Client: The target is a Terriglobus roseus response regulator with CheY-like receiver, AAA-type ATPase and DNA-binding domains.

Target sequence, possibly a single domain: MQFTGVRAFVVDDDVIVASTLAAILRLHGFAVRYYIDPTEALADALVDPPNLLVSDVIMPILSGIDLALQIKALCPDCKILLFSGQADTVDFVQDAQRVDANLHIMPKPMKPSMLLEVISQKLMQN

Starting nanobody, numbered sequentially: QVQLQESGGGLVQAGGSLRLSCAASGRSIIYYDMGWFRQAPGKEREFVAAIDPSGLDTKYVDSVKGRFTISRDNSKNTVYLEMNSLKPEDTAVYYCGAQRPGRGDMRPLETYDYWGQGTQVTVSS

Consultant: Every structure and binding effect here is computed, not measured.

Client: Binder Gly102, in CDR3, forms a backbone-to-backbone hydrogen bond with target Tyr34. True or false: Gly102→Asp weakens predicted binding.

Consultant: True, by a wide margin. No reliable pose emerges. Such close backbone pairing probably leaves little room for a side chain.

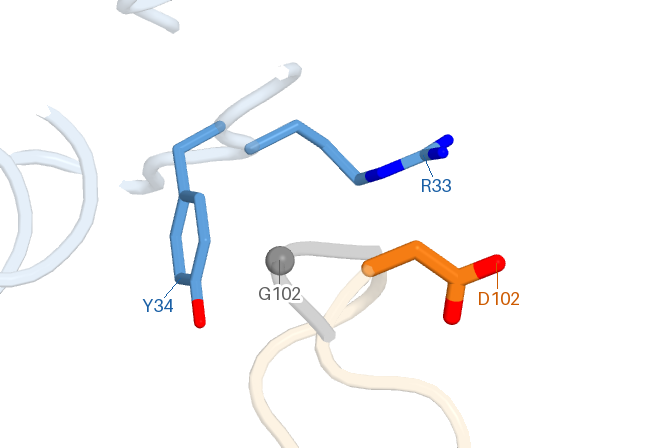
Gly102→Asp beside target Arg33 and Tyr34, with the old side chain gray, the new one orange and target residues blue. Here and below, any dashes link polar atoms that lie close in one sampled model; a bond that most other predictions lack is treated as absent in the text.

Client: In CDR2, Pro53 rests against target Val15 and Ser19. Should Pro53→Leu be considered a gain-of-binding variant?

Consultant: No, predicted binding drops sharply, and the pose is uncertain. Proline's compact ring may both shape the loop and fit the target helix better than leucine.

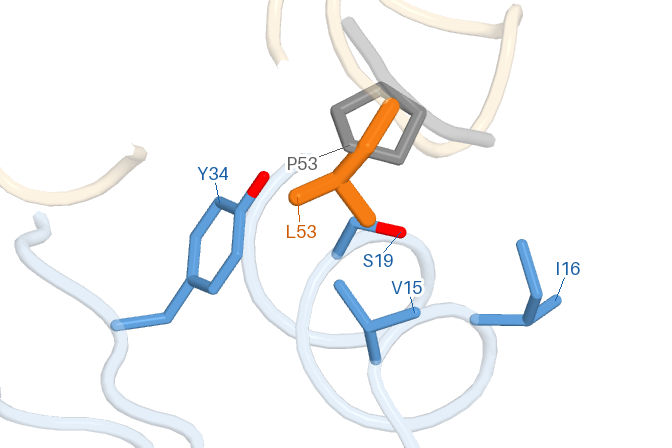
Pro53→Leu laid onto the parent's pose, with target Val15, Ile16, Ser19 and Tyr34.

Client: Binder Leu56 touches target Ala23, and binder Pro101 touches target Tyr34. Would Leu56→Gly with Pro101→Ser help or hurt?

Consultant: Hurt badly, the predictions say, leaving no dependable pose. Both edits remove nonpolar surface and may loosen their loops, but their effects can't be separated.

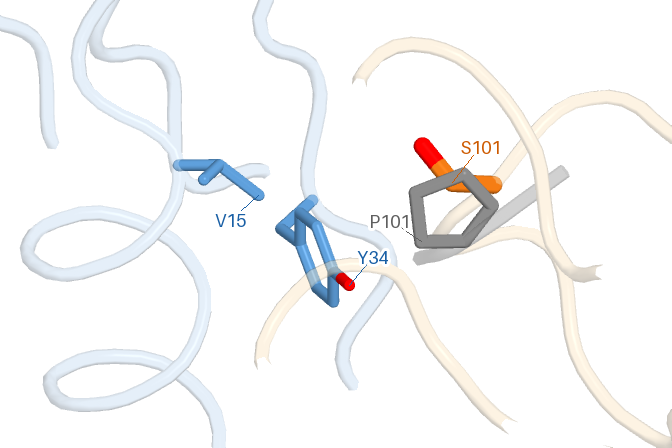
Pro101→Ser with target Val15 and Tyr34.

Client: Back to Gly102 and its backbone bond to target Tyr34. Describe the predicted consequence of Gly102→Glu.

Consultant: Decline. It is steep, with no trustworthy pose. A longer acid does not rescue the position, plausibly because space is too tight.

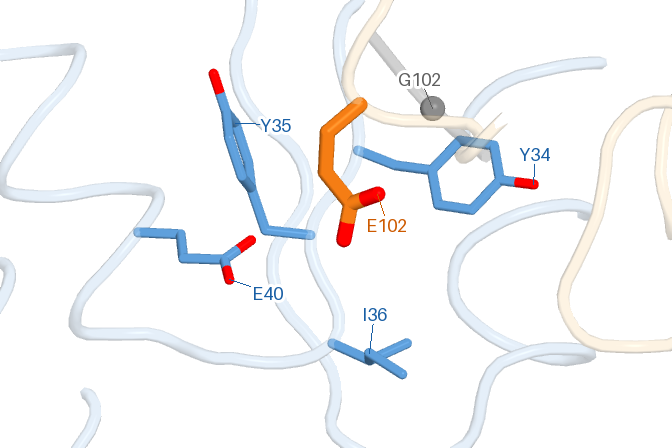
Gly102→Glu with target Tyr34, Tyr35, Ile36 and Glu40.

Client: Tyr112, in CDR3, has no consistent contact with the target. True or false: Tyr112→Val makes a weaker binder.

Consultant: False, predicted binding strengthens, and this becomes the parent. Val112 makes no steady contact either. However, binder Asp33 gains a hydrogen bond to target Tyr34, and Pro53 now leans on that tyrosine, while Leu56 leaves target Ala23. The effect looks indirect, perhaps through how CDR3 settles.

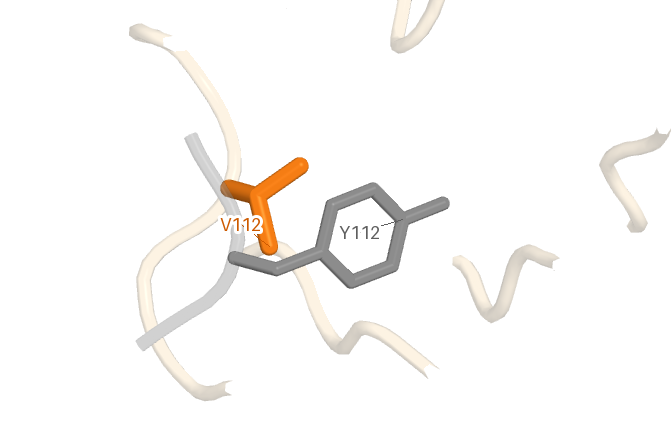
Tyr112→Val, with no target residue near enough to draw.

Client: Asp33, in CDR1, touches and hydrogen-bonds to target Tyr34. Binder Ser54 lies against target Ser19 and Thr20, with a backbone hydrogen bond to Ser19. Is Asp33→Gly with Ser54→Pro a gain-of-binding variant?

Consultant: No, the predicted loss is large, and the binder has no convincing placement. Glycine removes the carboxylate, and proline lacks a backbone NH to donate. Either could be responsible.

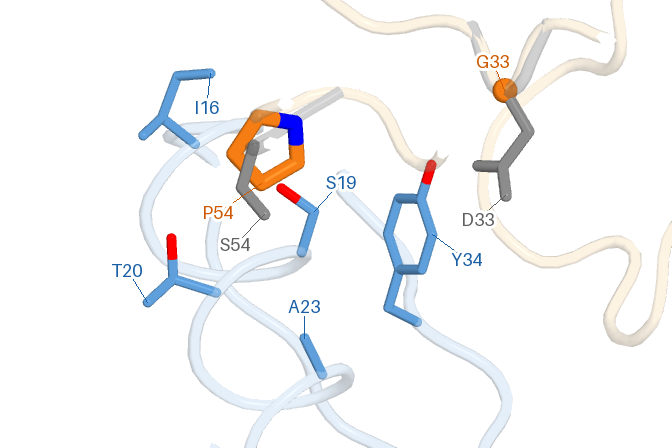
Ser54→Pro and Asp33→Gly laid onto the parent's pose, with target Ile16, Ser19, Thr20, Ala23 and Tyr34.

Client: Binder Asp57 touches target Ala23 and forms a salt bridge with Arg26, while binder Arg103 only grazes target Arg33. Would Asp57→Tyr with Arg103→Lys help or hurt?

Consultant: Help, in the predictions, so both edits enter the parent. Tyr57 lies across target Ala23, Arg26 and Leu27, and Lys103 still just grazes Arg33. An aromatic ring covering that largely nonpolar patch may outweigh an exposed salt bridge, though the lysine could contribute too.

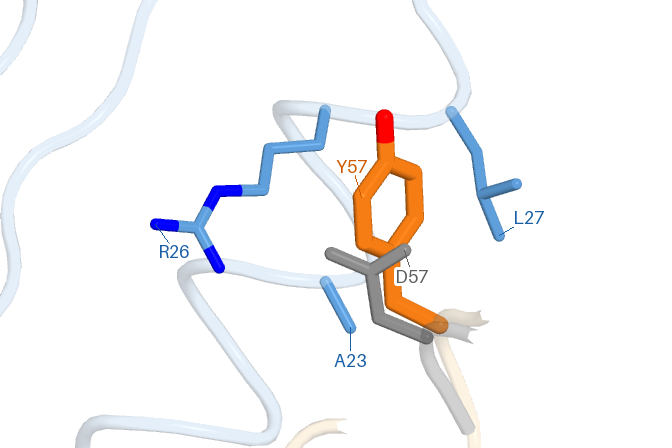
Asp57→Tyr with target Ala23, Arg26 and Leu27.

Client: Binder Asp52 only brushes target Ser19 and Ala23. What does Asp52→Ser do to predicted binding?

Consultant: Decline. The drop is large and the pose unreliable. Such faint contacts don't explain it; the aspartate may instead brace CDR2.

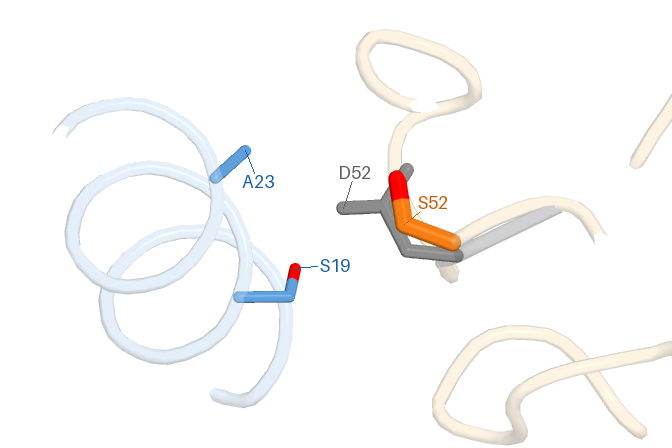
Asp52→Ser laid onto the parent's pose, with target Ser19 and Ala23.

Client: Tyr57 covers target Ala23, Arg26 and Leu27, and Pro101 meets target Tyr34 and Ile36. True or false: Tyr57→Asp with Pro101→Ala weakens binding.

Consultant: True, predicted binding is much weaker. Asp57 regains the Arg26 salt bridge but gives up the ring's packing, and Ala101 keeps only Tyr34. Binder Gly102 trades its backbone-to-backbone bond for another hydrogen bond to Tyr34. Lys103 pairs with target Glu40, and Leu56 returns to target Ala23. These gains apparently cannot replace the lost fit, though neither edit can be singled out.

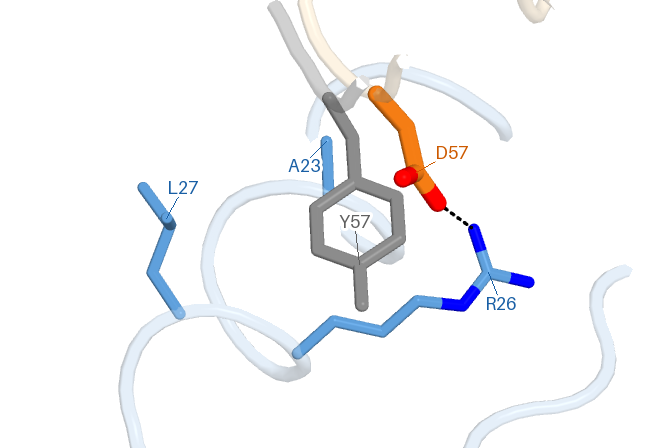
Tyr57→Asp with target Ala23, Arg26 and Leu27.

Client: Leu56 in the parent touches target Thr20, and Gly102 hydrogen-bonds through backbone to target Arg33 and Tyr34. Does Leu56→Phe with Gly102→Ala count as gaining binding?

Consultant: No, it is predicted to lose a great deal, with no settled pose. Even a methyl may crowd position 102, but the bulkier phenylalanine could also be at fault.

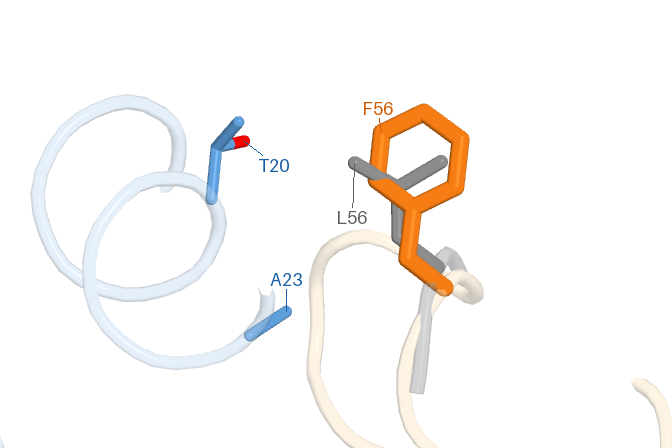
Leu56→Phe with target Thr20 and Ala23.

Client: Gly55, in CDR2, has no lasting target contact. Would Gly55→Ser help or hurt?

Consultant: Neither, really: predicted binding is about the same, and the parent stays. Ser55 also makes no steady contact, so this spot seems to have room for a small side chain.

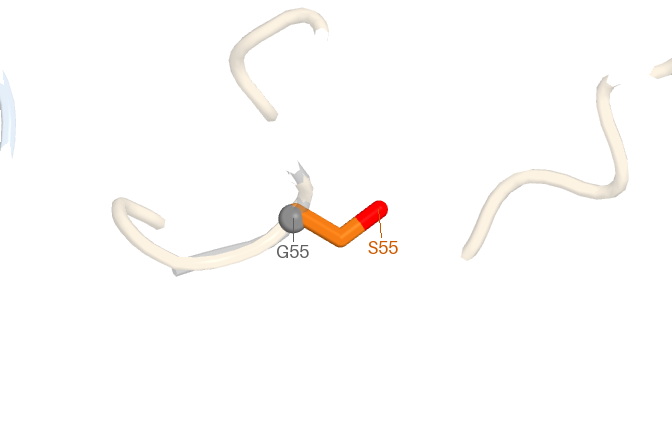
Gly55→Ser, with no target residue within drawing range.

Client: What about Gly102→Val, at the glycine bonded to target Arg33 and Tyr34? One word, please.

Consultant: Decline, and a large one in the predictions. Val102 has no steady hold on the target. Binder Asp33 loses its bond to Tyr34, Pro53 loses its packing there, and Tyr57 leaves target Leu27, although Lys103 picks up target Tyr35. With a nonpolar replacement faring like the acids, bulk or backbone geometry seems a likelier obstacle than charge.

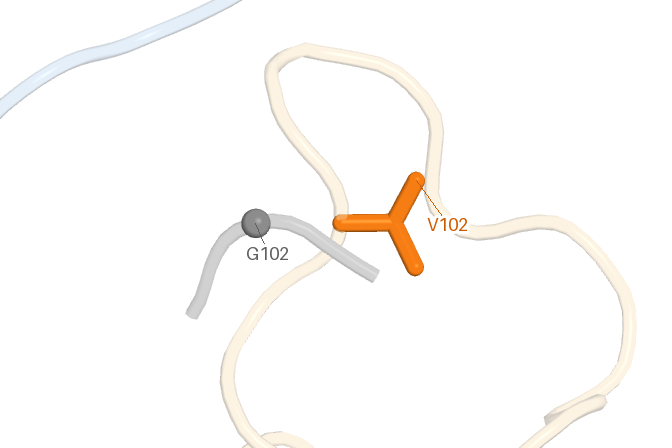
Gly102→Val, with the earlier binder laid onto the new pose and no target residue close enough to draw.

Client: Ser54 sits against target Ser19 and Thr20, and Gly102 has those same backbone bonds. True or false: Ser54→Val with Gly102→Ile makes a weaker binder.

Consultant: True, far weaker as modelled, with no credible pose. Given the other results at 102, isoleucine could explain this alone, so it says little about valine at 54.

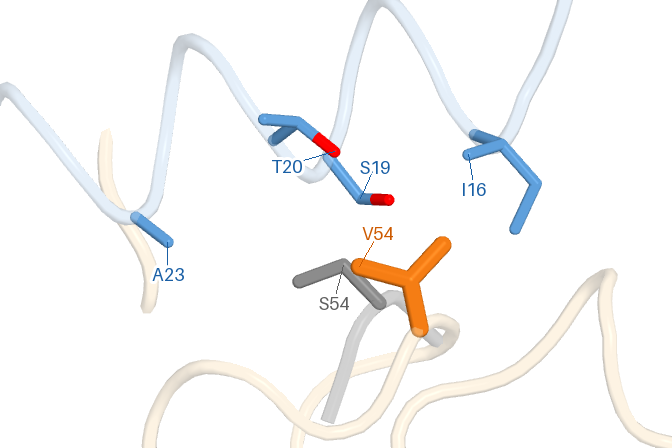
Ser54→Val laid onto the parent's pose, with target Ile16, Ser19, Thr20 and Ala23.

Client: Binder Asp33 touches target Tyr34 and hydrogen-bonds to it. Should Asp33→Leu be considered a gain-of-binding variant?

Consultant: No, it loses predicted binding, plainly though not drastically. Leu33 and binder Tyr31 each form a backbone hydrogen bond with Tyr34, but the packing at 33 disappears. Leucine's side chain cannot hydrogen-bond, which suggests the carboxylate suits this spot better.

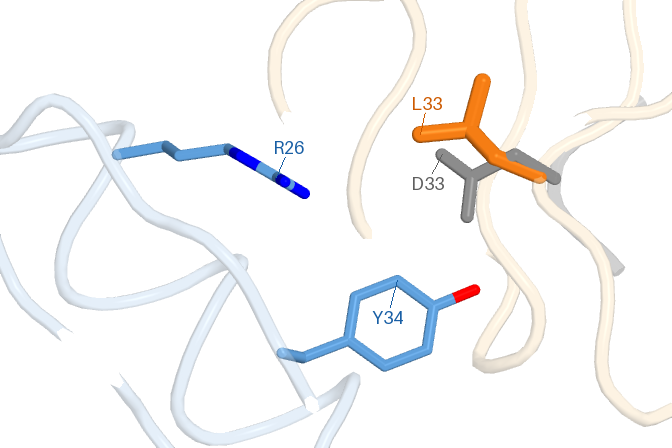
Asp33→Leu with target Arg26 and Tyr34.

Client: Gln99, in CDR3, makes no regular contact with the target. Would Gln99→Arg help or hurt?

Consultant: Help, by the predictions, and the edit is kept. Arg99 sits near target Arg26, where like charges should repel, so the contacts don't explain the gain.

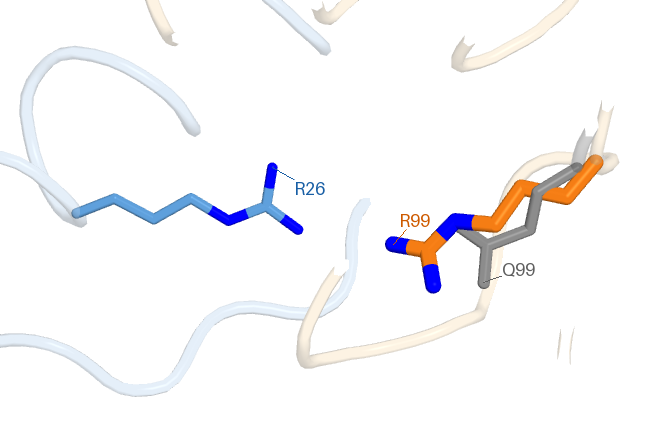
Gln99→Arg with target Arg26.

Client: Which design comes out best overall?

Consultant: The one carrying Asp57→Tyr, Gln99→Arg, Arg103→Lys and Tyr112→Val. Its predicted binding is far better than the starting nanobody's, and its interface is modelled with confidence.

Final sequence: QVQLQESGGGLVQAGGSLRLSCAASGRSIIYYDMGWFRQAPGKEREFVAAIDPSGLYTKYVDSVKGRFTISRDNSKNTVYLEMNSLKPEDTAVYYCGARRPGKGDMRPLETVDYWGQGTQVTVSS

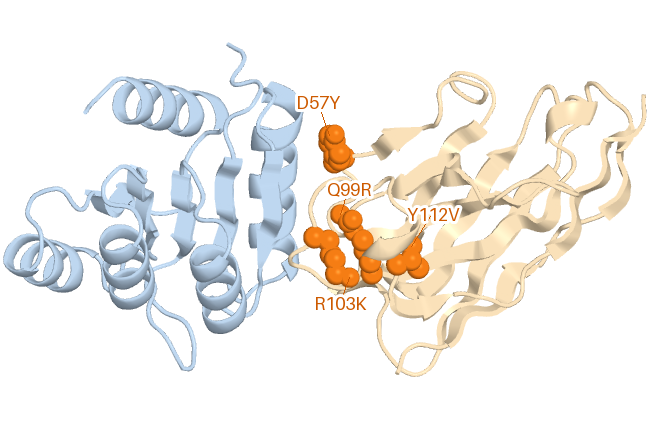
The final complex, with the target pale blue, the binder pale orange and side chains that differ from the start as orange spheres.

Client: So what does this target want from a binder?

Consultant: The predictions favor a close fit in two places. At target Tyr34, they favor glycine at binder position 102 for backbone pairing, aspartate at 33 for hydrogen bonding, and compact prolines at 53 and 101 for packing.

Along the target's helical face, binder Ile30, Tyr31 and Pro53 cover Val15, small polar Ser54 meets Ser19 and Thr20, and Leu56 rests on Thr20. An aromatic ring at 57 appears to suit Ala23, Arg26 and Leu27. The evidence for 54, 56, 57 and 101 comes only from paired edits, and 30 and 31 are untested.

Binder Asp52, Arg99 and Val112 are also favored, for reasons their own contacts don't reveal. The predictions argue against adding a side chain at 102, putting leucine at 33 or 53, shortening Asp52 to serine, or assuming that more salt bridges mean a better interface.